The binder covers a largely helical surface of a tetratricopeptide repeat group 5 domain-containing protein from Halobacteriovorax. One part of this surface is rich in leucines and aromatic rings, while the other is more polar and carries several acidic side chains.

Target sequence: MKSILNKAIELRKSGDYESSLDLLKEELKVSSHDPELNYHAAWACDCLGNESEAAPYYEAAIKNGLIGNDLRDALLGLGSTYRCLGEYDKSLEKLDQALESFPDDKELVVFRTLTLFNLGRHEESYSDLLNLLVDTTDDDGIKGYGEVLKNYSKCLNKVWS

Starting binder, a 63-residue minibinder: MSESEAERVLYELLKRIVLAILEERERSGRLTAQARQWMEALRSGRYVDLDGLLRYLRRRRRD

This is the structural model for those sequences.
């Protein structure tokens, strides 16, 4: 199992996503609940652009107790996968779940704003992105206007409506 | 606001954030040749598929 997982990871890193997934599927026949095998199978499907197949693998990995950075990555991956499938409510649910555990994760916020935009919640999307820009910028001028920019993000609803 | 106006505002906000991400990867030596091309395109004002770029970066977060 460990050496098969490592070989599948090496194949994925080299761009051979199909061979990586084939190895993982064979091992999953005997270890179907293994969270890491499911997570890496989802990742291979994701790289192949097969979102329909990736989603159940991500779900299984999370259900079976994936933890730490792998859990964060799986929730993000599933959120992105559901968005690609047009399942925006499910996408938002997974990204919100991830943010409960990783509330300061800026990449999760970015992907959540994409899902909010797809849901038509444009003002929330813009407000969150403006706040993120203020919090991540190296530009001293933007940092100095932080509170003003955050106040403008609240006014976006008035301007658009 | 029209859908195209909403999409343009989203693009401009995301562009600033994505550039910040790419510049951090450059400083830490983790910027791939493909990602550098996208970074240069953004800096020159050319259009880049930011959704696709963000998905690319996510898929390679540990490579």
């Amino acid at each position: 199992m460990k050496s098969i997982l490592n070989k599948a990871i090496e194949l994925r890193k080299s761009g051979d996503y199909e061979s990586s997934l084939d190895l993982l599927k064979e091992e999953l026949k005997v270890s179907s609940h293994d969270p890491e095998l499911n997570y890496h199978a989802a990742w291979a499907c994701d790289c192949l652009g097969n979102e329909s197949e990736a989603a159940p693998y991500y779900e299984a990995a999370i259900k079976n107790g994936l933890i730490g950075n792998d859990l964060r990555d799986a929730l993000l991956g599933l959120g992105s996968t559901y968005r690609c499938l047009g399942e925006y409510d499910k996408s938002l649910e997974k990204l919100d779940q991830a943010l409960e555990s990783f509330p300061d994760d800026k990449e999760l916020v970015v992907f959540r704003t994409l899902t909010l935009f797809n849901l038509g919640r444009h003002e929330e999307s813009y407000s969150d992105l403006l706040n993120l820009l203020v919090d991540t910028t190296d530009d001293d001028g933007i940092k100095g206007y932080g509170e003003v920019l955050k106040n403008y993000s609240k006014c976006l609803n008035k301007v658009w409506s | 606001m029209s859908e195209s106006e909403a999409e343009r505002v989203l693009y401009e906000l995301l562009k600033r954030i994505v550039l910040a991400i790419l510049e951090e990867r450059e400083r830490s030596g983790r910027l791939t040749a493909q990602a550098r091309q996208w970074m240069e395109a953004l800096r020159s004002g050319r259009y880049v598929d930011l959704d696709g770029l963000l998905r690319y970066l996510r898929r390679r977060r540990r490579d």

The binder's first helix initially lies over target Phe117, Tyr126 and Leu129, while its third helix and arginine-rich tail reach target Asp46, Asp70 and Asp73. All structures and outcomes here are model predictions, plausible but untested by experiment. Each design alters the reference, meaning the best binder so far, and is compared with it.

## Design 1: position 61

Arg61→Ser comes out behind in the prediction. Arg61, in the binder's tail, sits near the like-charged target Arg72, whereas serine just grazes target Asp73. Relieving that repulsion brings no net benefit, perhaps because a positive charge suits the acidic surroundings.

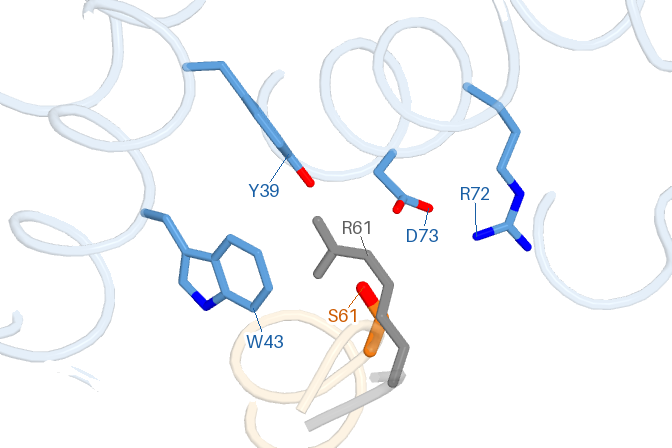
Arg61→Ser beside target Trp43, Arg72 and Asp73, with the old side chain gray, the new one orange and target residues blue. Here and below, any dashes link polar atoms that lie close in one sampled model; the text follows the consensus of the predictions, so the two can differ.

## Design 2: positions 7 and 62

Glu7→Leu + Arg62→Lys is predicted to weaken binding. Leucine touches target Phe117 as glutamate did, but lysine keeps neither of arginine's salt bridges to target Asp70 and Asp73, and the binder shifts. Arginine's broad guanidinium group may bridge these acids better, though neither substitution is tested alone.

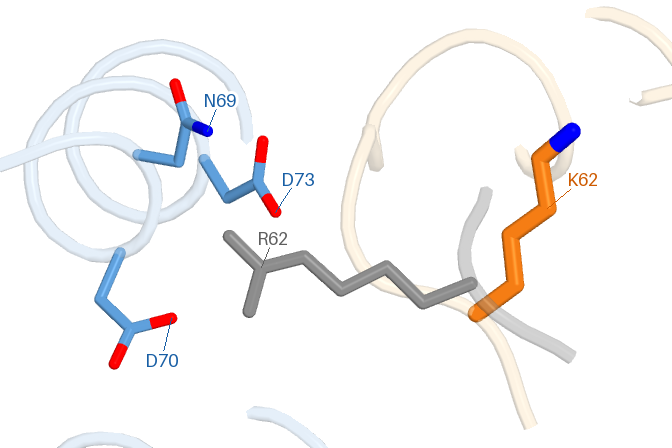
Arg62→Lys near target Asn69, Asp70 and Asp73.

## Design 3: position 10

For Leu10→Phe, the predicted effect is positive. Leucine, in the first helix, meets target Phe117 and Tyr126. As the binder resettles, the larger ring also reaches target Thr113, Leu114 and Leu129, probably filling this hydrophobic patch more completely. Phe10 joins the reference.

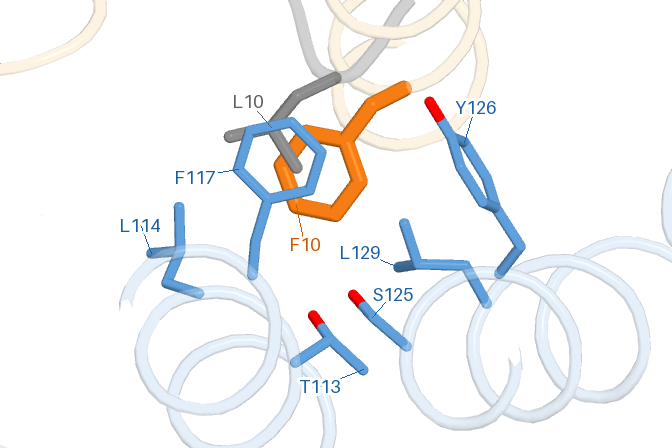
Leu10→Phe among target Thr113, Leu114, Phe117, Tyr126 and Leu129.

## Design 4: positions 10 and 55

Phe10→Met + Arg55→Ile leaves the prediction essentially unchanged. Methionine reaches the same target residues as phenylalanine, suggesting that a long, flexible nonpolar chain can stand in for the ring. In the third helix, Arg55 has no lasting partner, and isoleucine only brushes the area around target Cys84. The reference keeps Phe10 and Arg55.

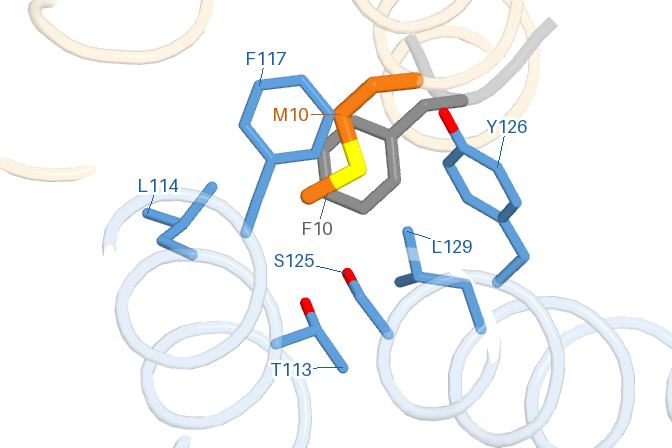
Phe10→Met among target Leu114, Phe117, Tyr126 and Leu129.

## Design 5: position 58

Arg58→Trp falls far behind in the prediction. From the third helix, arginine forms a salt bridge with target Asp46, hydrogen-bonds to target Ser80 and rests against target Leu76 and Phe111. With tryptophan, the model cannot place the binder reliably, so there are no new contacts to interpret. In this setting, the rigid ring may be a poor replacement for arginine's reach and charge.

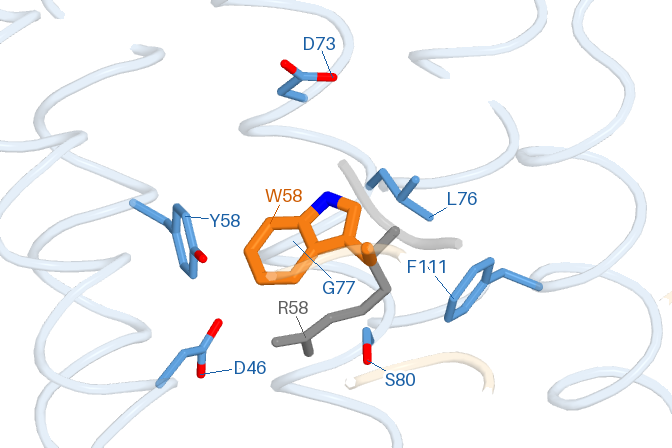
Arg58→Trp near target Asp46, Leu76, Ser80 and Phe111.

## Design 6: positions 24, 60 and 61

Glu24→Ala + Arg60→Met + Arg61→Asp has a strongly negative predicted effect. Glu24 has little contact to lose, but Arg60 and Arg61 give up salt bridges to target Asp105 and Asp70, respectively. In the shifted complex, methionine finds no partner and aspartate lies near the like-charged target Glu107. Making the tail less positive is the likely cost.

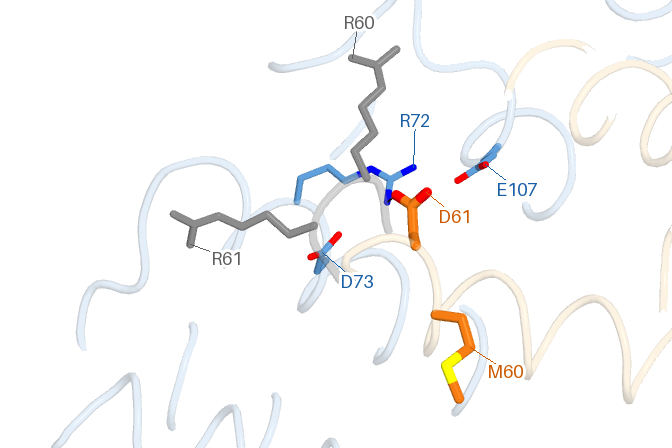
Arg61→Asp and Arg60→Met near target Arg72, Asp73 and Glu107, with the old binder laid onto the new pose.

## Design 7: position 9

Val9→Ile makes no real difference to predicted binding. Both side chains only skim target Tyr126 from the first helix, so the extra carbon seems to add little. Val9 stays.

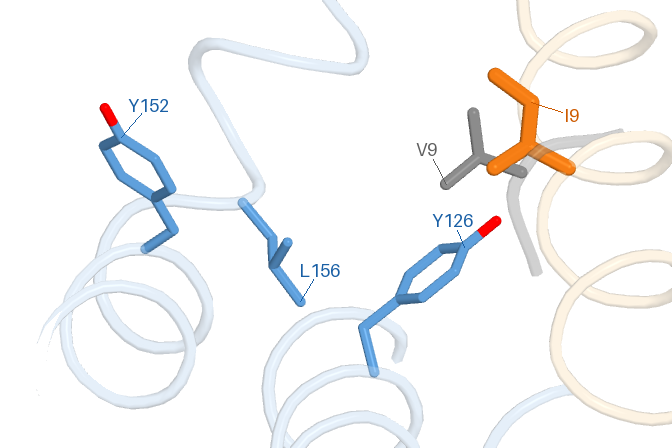
Val9→Ile beside target Tyr126, Tyr152 and Leu156.

## Design 8: positions 16, 17 and 58

Arg16→Gly + Ile17→Val + Arg58→Trp comes out ahead in the prediction. In the first helix, glycine replaces an unengaged arginine and lightly touches target Leu133, while valine keeps isoleucine's contacts with target Leu129, Leu132 and Leu133. Tryptophan trades arginine's polar bonds for packing against target Asp46, Leu76 and Gly77.

Tryptophan alone fared badly in design 5, so its effect depends on context. The smaller residues may let the binder settle into a position that accommodates the ring. All three substitutions are carried forward.

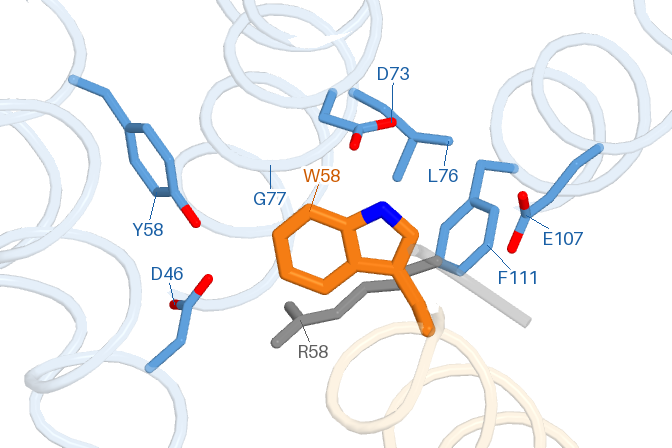
Arg58→Trp beside target Asp46, Leu76 and Gly77.

## Design 9: positions 14 and 54

Leu14→Tyr + Leu54→Phe is predicted to weaken binding sharply. Tyrosine keeps leucine's contacts with target Leu114 and Leu129 and adds Val110, while phenylalanine meets target Val110 and Phe111 as before. Binder Phe10, however, loses target Thr113. The two rings may crowd the interface, although the contacts hardly explain so large a drop.

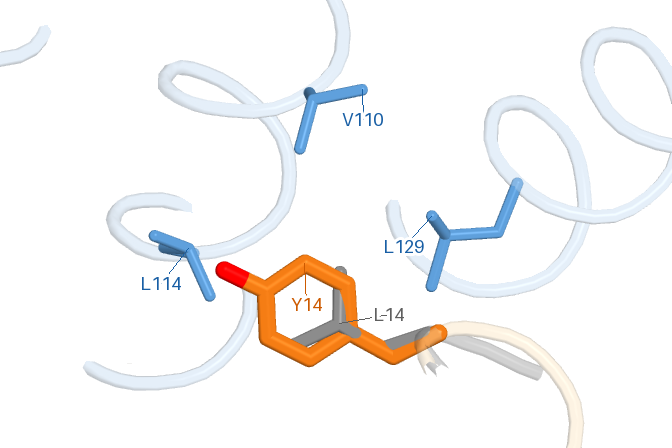
Leu14→Tyr among target Val110, Leu114 and Leu129.

## Design 10: position 13

The predicted effect of Leu13→Met is negative. Methionine retains target Tyr126 and Leu129 and extends to Leu130, while binder Phe10 loses target Ser125. Longer reach does not guarantee a better fit, and the less flexible leucine may be cheaper to hold in place.

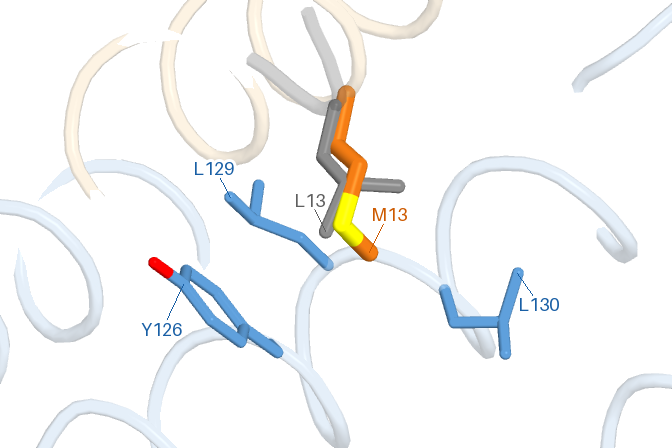
Leu13→Met against target Tyr126, Leu129 and Leu130.

## Design 11: positions 1, 59 and 61

Met1→Ile + Arg59→Gln + Arg61→Trp lands well behind in the prediction. Residue 1 moves from target Tyr126 to Trp160, and glutamine preserves Arg59's contacts with target Trp43 and Cys47. Tryptophan abandons Arg61's hydrogen bond to target Tyr39 and salt bridge to Asp73, and binder Arg62 loses its salt bridges too. Disruption of this charged network plausibly accounts for much of the loss.

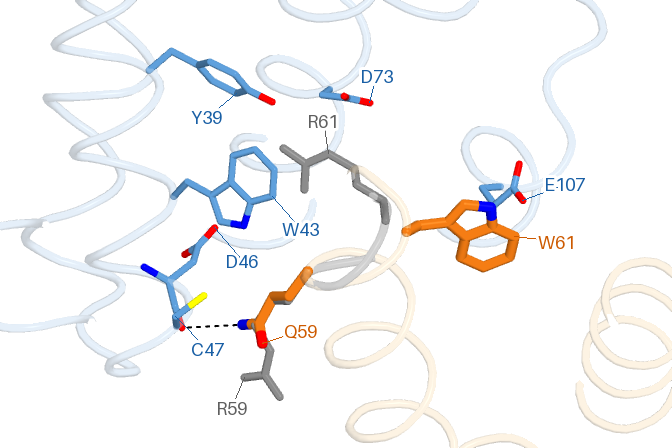
Arg59→Gln and Arg61→Trp near target Tyr39, Trp43, Cys47 and Asp73.

## Design 12: positions 14 and 20

With Leu14→Ile + Ala20→Val, predicted binding is much weaker. Residue 14 still meets target Leu114 and Leu129, and residue 20 still meets target Thr136, so their contacts offer little explanation. Both new side chains branch at the beta carbon, which is less favorable in a helix and might disturb its fit.

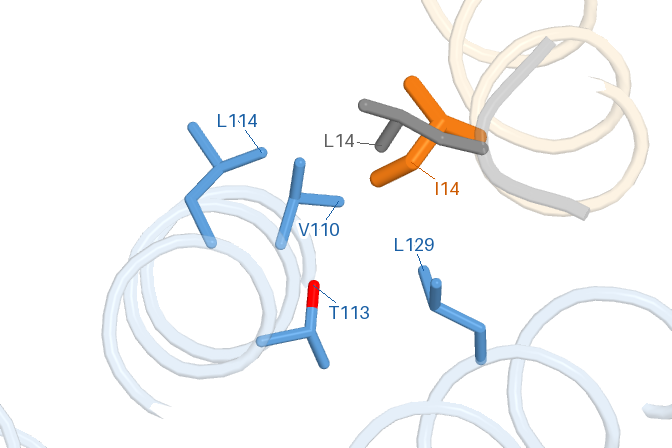
Leu14→Ile near target Val110, Leu114 and Leu129.

## Design 13: position 61

Arg61→Tyr is predicted to weaken binding. Arginine engages target Tyr39, Trp43 and Asp73, while tyrosine holds on to none of them, and binder Arg62 also lets go of its salt bridge to Asp73. Since both a small and a large neutral replacement fall behind, charge probably matters more than bulk here.

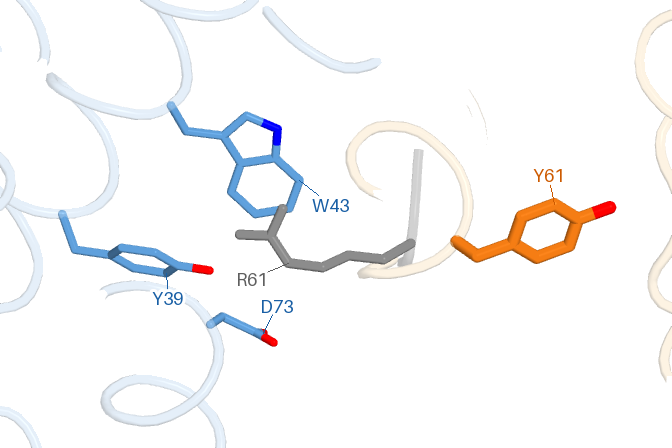
Arg61→Tyr near target Tyr39, Trp43 and Asp73.

## Design 14: positions 10, 20 and 27

For Phe10→Pro + Ala20→Leu + Arg27→Lys, the predicted effect is large and negative. Proline gives up phenylalanine's broad packing for a glancing contact with target Tyr126 and, lacking a backbone NH, may distort the helix. Leucine adds target Thr137 to alanine's contact with Thr136, but lysine drops arginine's salt bridge to target Asp138. Proline is the likeliest cause, though it is not isolated.

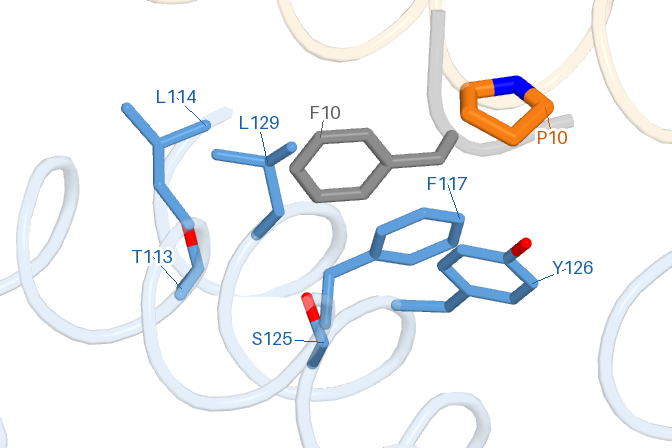
Phe10→Pro near target Leu114, Phe117, Tyr126 and Leu129.

## Design 15: positions 58 and 63

Trp58→Phe + Asp63→Gln is predicted to strengthen binding. The smaller ring leaves target Asp46, Leu76 and Gly77 for Glu107 and Val110, and gains a backbone hydrogen bond with target Arg72. Glutamine exchanges aspartate's salt bridge to target Arg12 for a backbone hydrogen bond. As the binder moves, its Glu24 pairs with target Lys106.

The gain may come from the new seating, from removing a negative charge near an acidic surface, or from both. Phe58 and Gln63 enter the reference together.

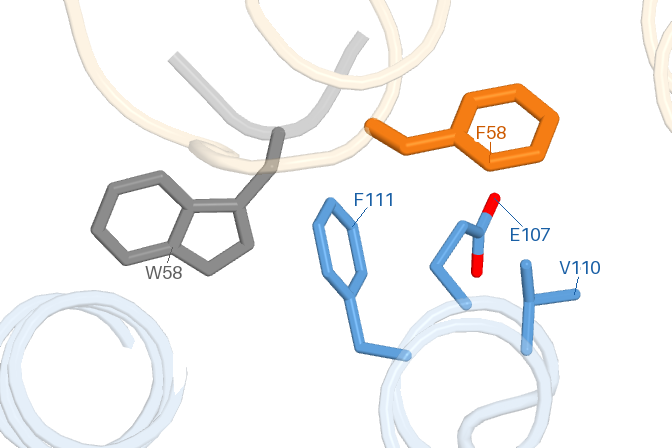
Trp58→Phe near target Glu107, Val110 and Phe111, with the old binder laid onto the new pose.

## Design 16: positions 1 and 54

Met1→Ser + Leu54→Pro comes out behind in the prediction. Serine loses methionine's contact with target Trp160, and proline scarcely reaches target Phe111, where leucine rested. Each substitution removes nonpolar packing, and proline may also strain the third helix.

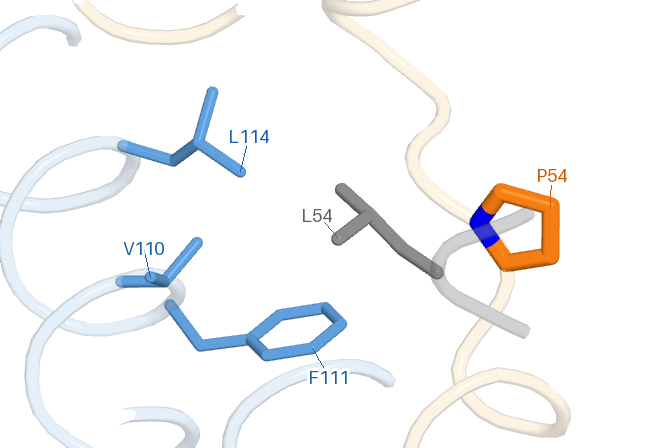
Leu54→Pro near target Val110, Phe111 and Leu114.

## Design 17: positions 60 and 61

Arg60→Ile + Arg61→Trp greatly weakens predicted binding. In the reference, Arg60 hydrogen-bonds to target Tyr39 and Tyr58 and pairs with target Asp46, while Arg61 pairs with target Asp105. Isoleucine makes no stable contact, and tryptophan merely brushes target Glu107. Hydrophobic bulk appears unable to replace these polar interactions.

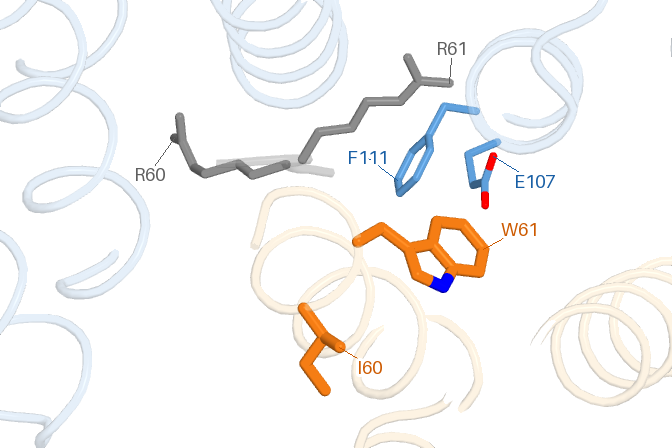
Arg61→Trp and Arg60→Ile near target Glu107 and Phe111, with the old binder laid onto the new pose.

## Design 18: positions 6 and 10

Ala6→Glu + Phe10→Tyr has a negative predicted effect. Glutamate keeps the backbone hydrogen bond to target Tyr126 and adds a bond to target His122. Tyrosine retains target Phe117, Tyr126 and Leu129 but loses Thr113, Leu114 and Ser125 as the binder shifts. Its hydroxyl may be unwelcome in this nonpolar patch, though glutamate could also drive the movement.

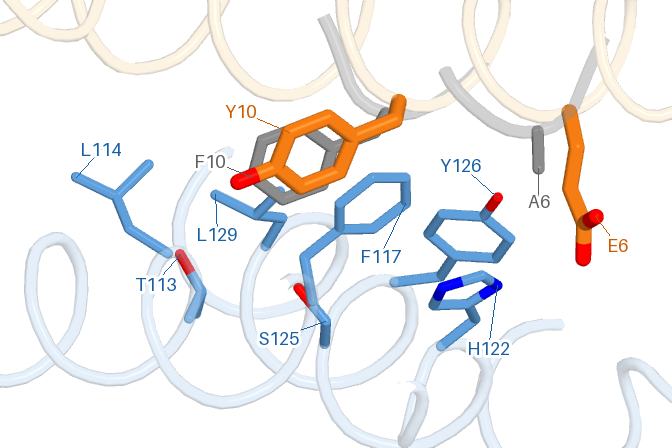
Phe10→Tyr and Ala6→Glu near target Leu114, Phe117, His122, Tyr126 and Leu129.

## What the target favors

Design 15 is the best overall, with a confidently modelled interface, and it comes out far ahead of the starting binder in the prediction. It carries Leu10→Phe + Arg16→Gly + Ile17→Val + Arg58→Phe + Asp63→Gln.

Final binder: MSESEAERVFYELLKGVVLAILEERERSGRLTAQARQWMEALRSGRYVDLDGLLRYLFRRRRQ

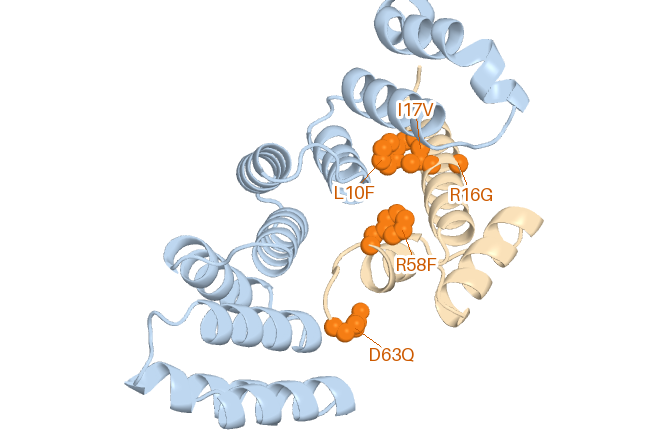
The final complex, with the target pale blue, the binder pale orange and side chains that differ from the start as orange spheres.

Along the binder's first helix, the predictions favor a large nonpolar side chain at position 10, covering target Leu114, Phe117, Tyr126 and Leu129. Phenylalanine is the best supported choice, and methionine appears tolerable. Beside it, they favor keeping Leu13, Leu14 and Ala20, with Gly16 and Val17 supported only as part of a combination. In the third helix, they favor Leu54 against target Phe111 and, together with Gln63, Phe58 against target Glu107 and Val110.

In the tail, the predictions favor arginines at binder positions 59 to 62, facing target Asp46, Asp70, Asp73 and Asp105. Their partners change as the binder moves, but every design that replaces one falls behind, and the evidence is most direct for Arg61. The changes to avoid, on these predictions, are neutral or acidic replacements for those arginines, proline in the contacting helices, and extra bulk or beta branching at binder positions 14, 20 and 54, although those last three are only tested alongside other substitutions.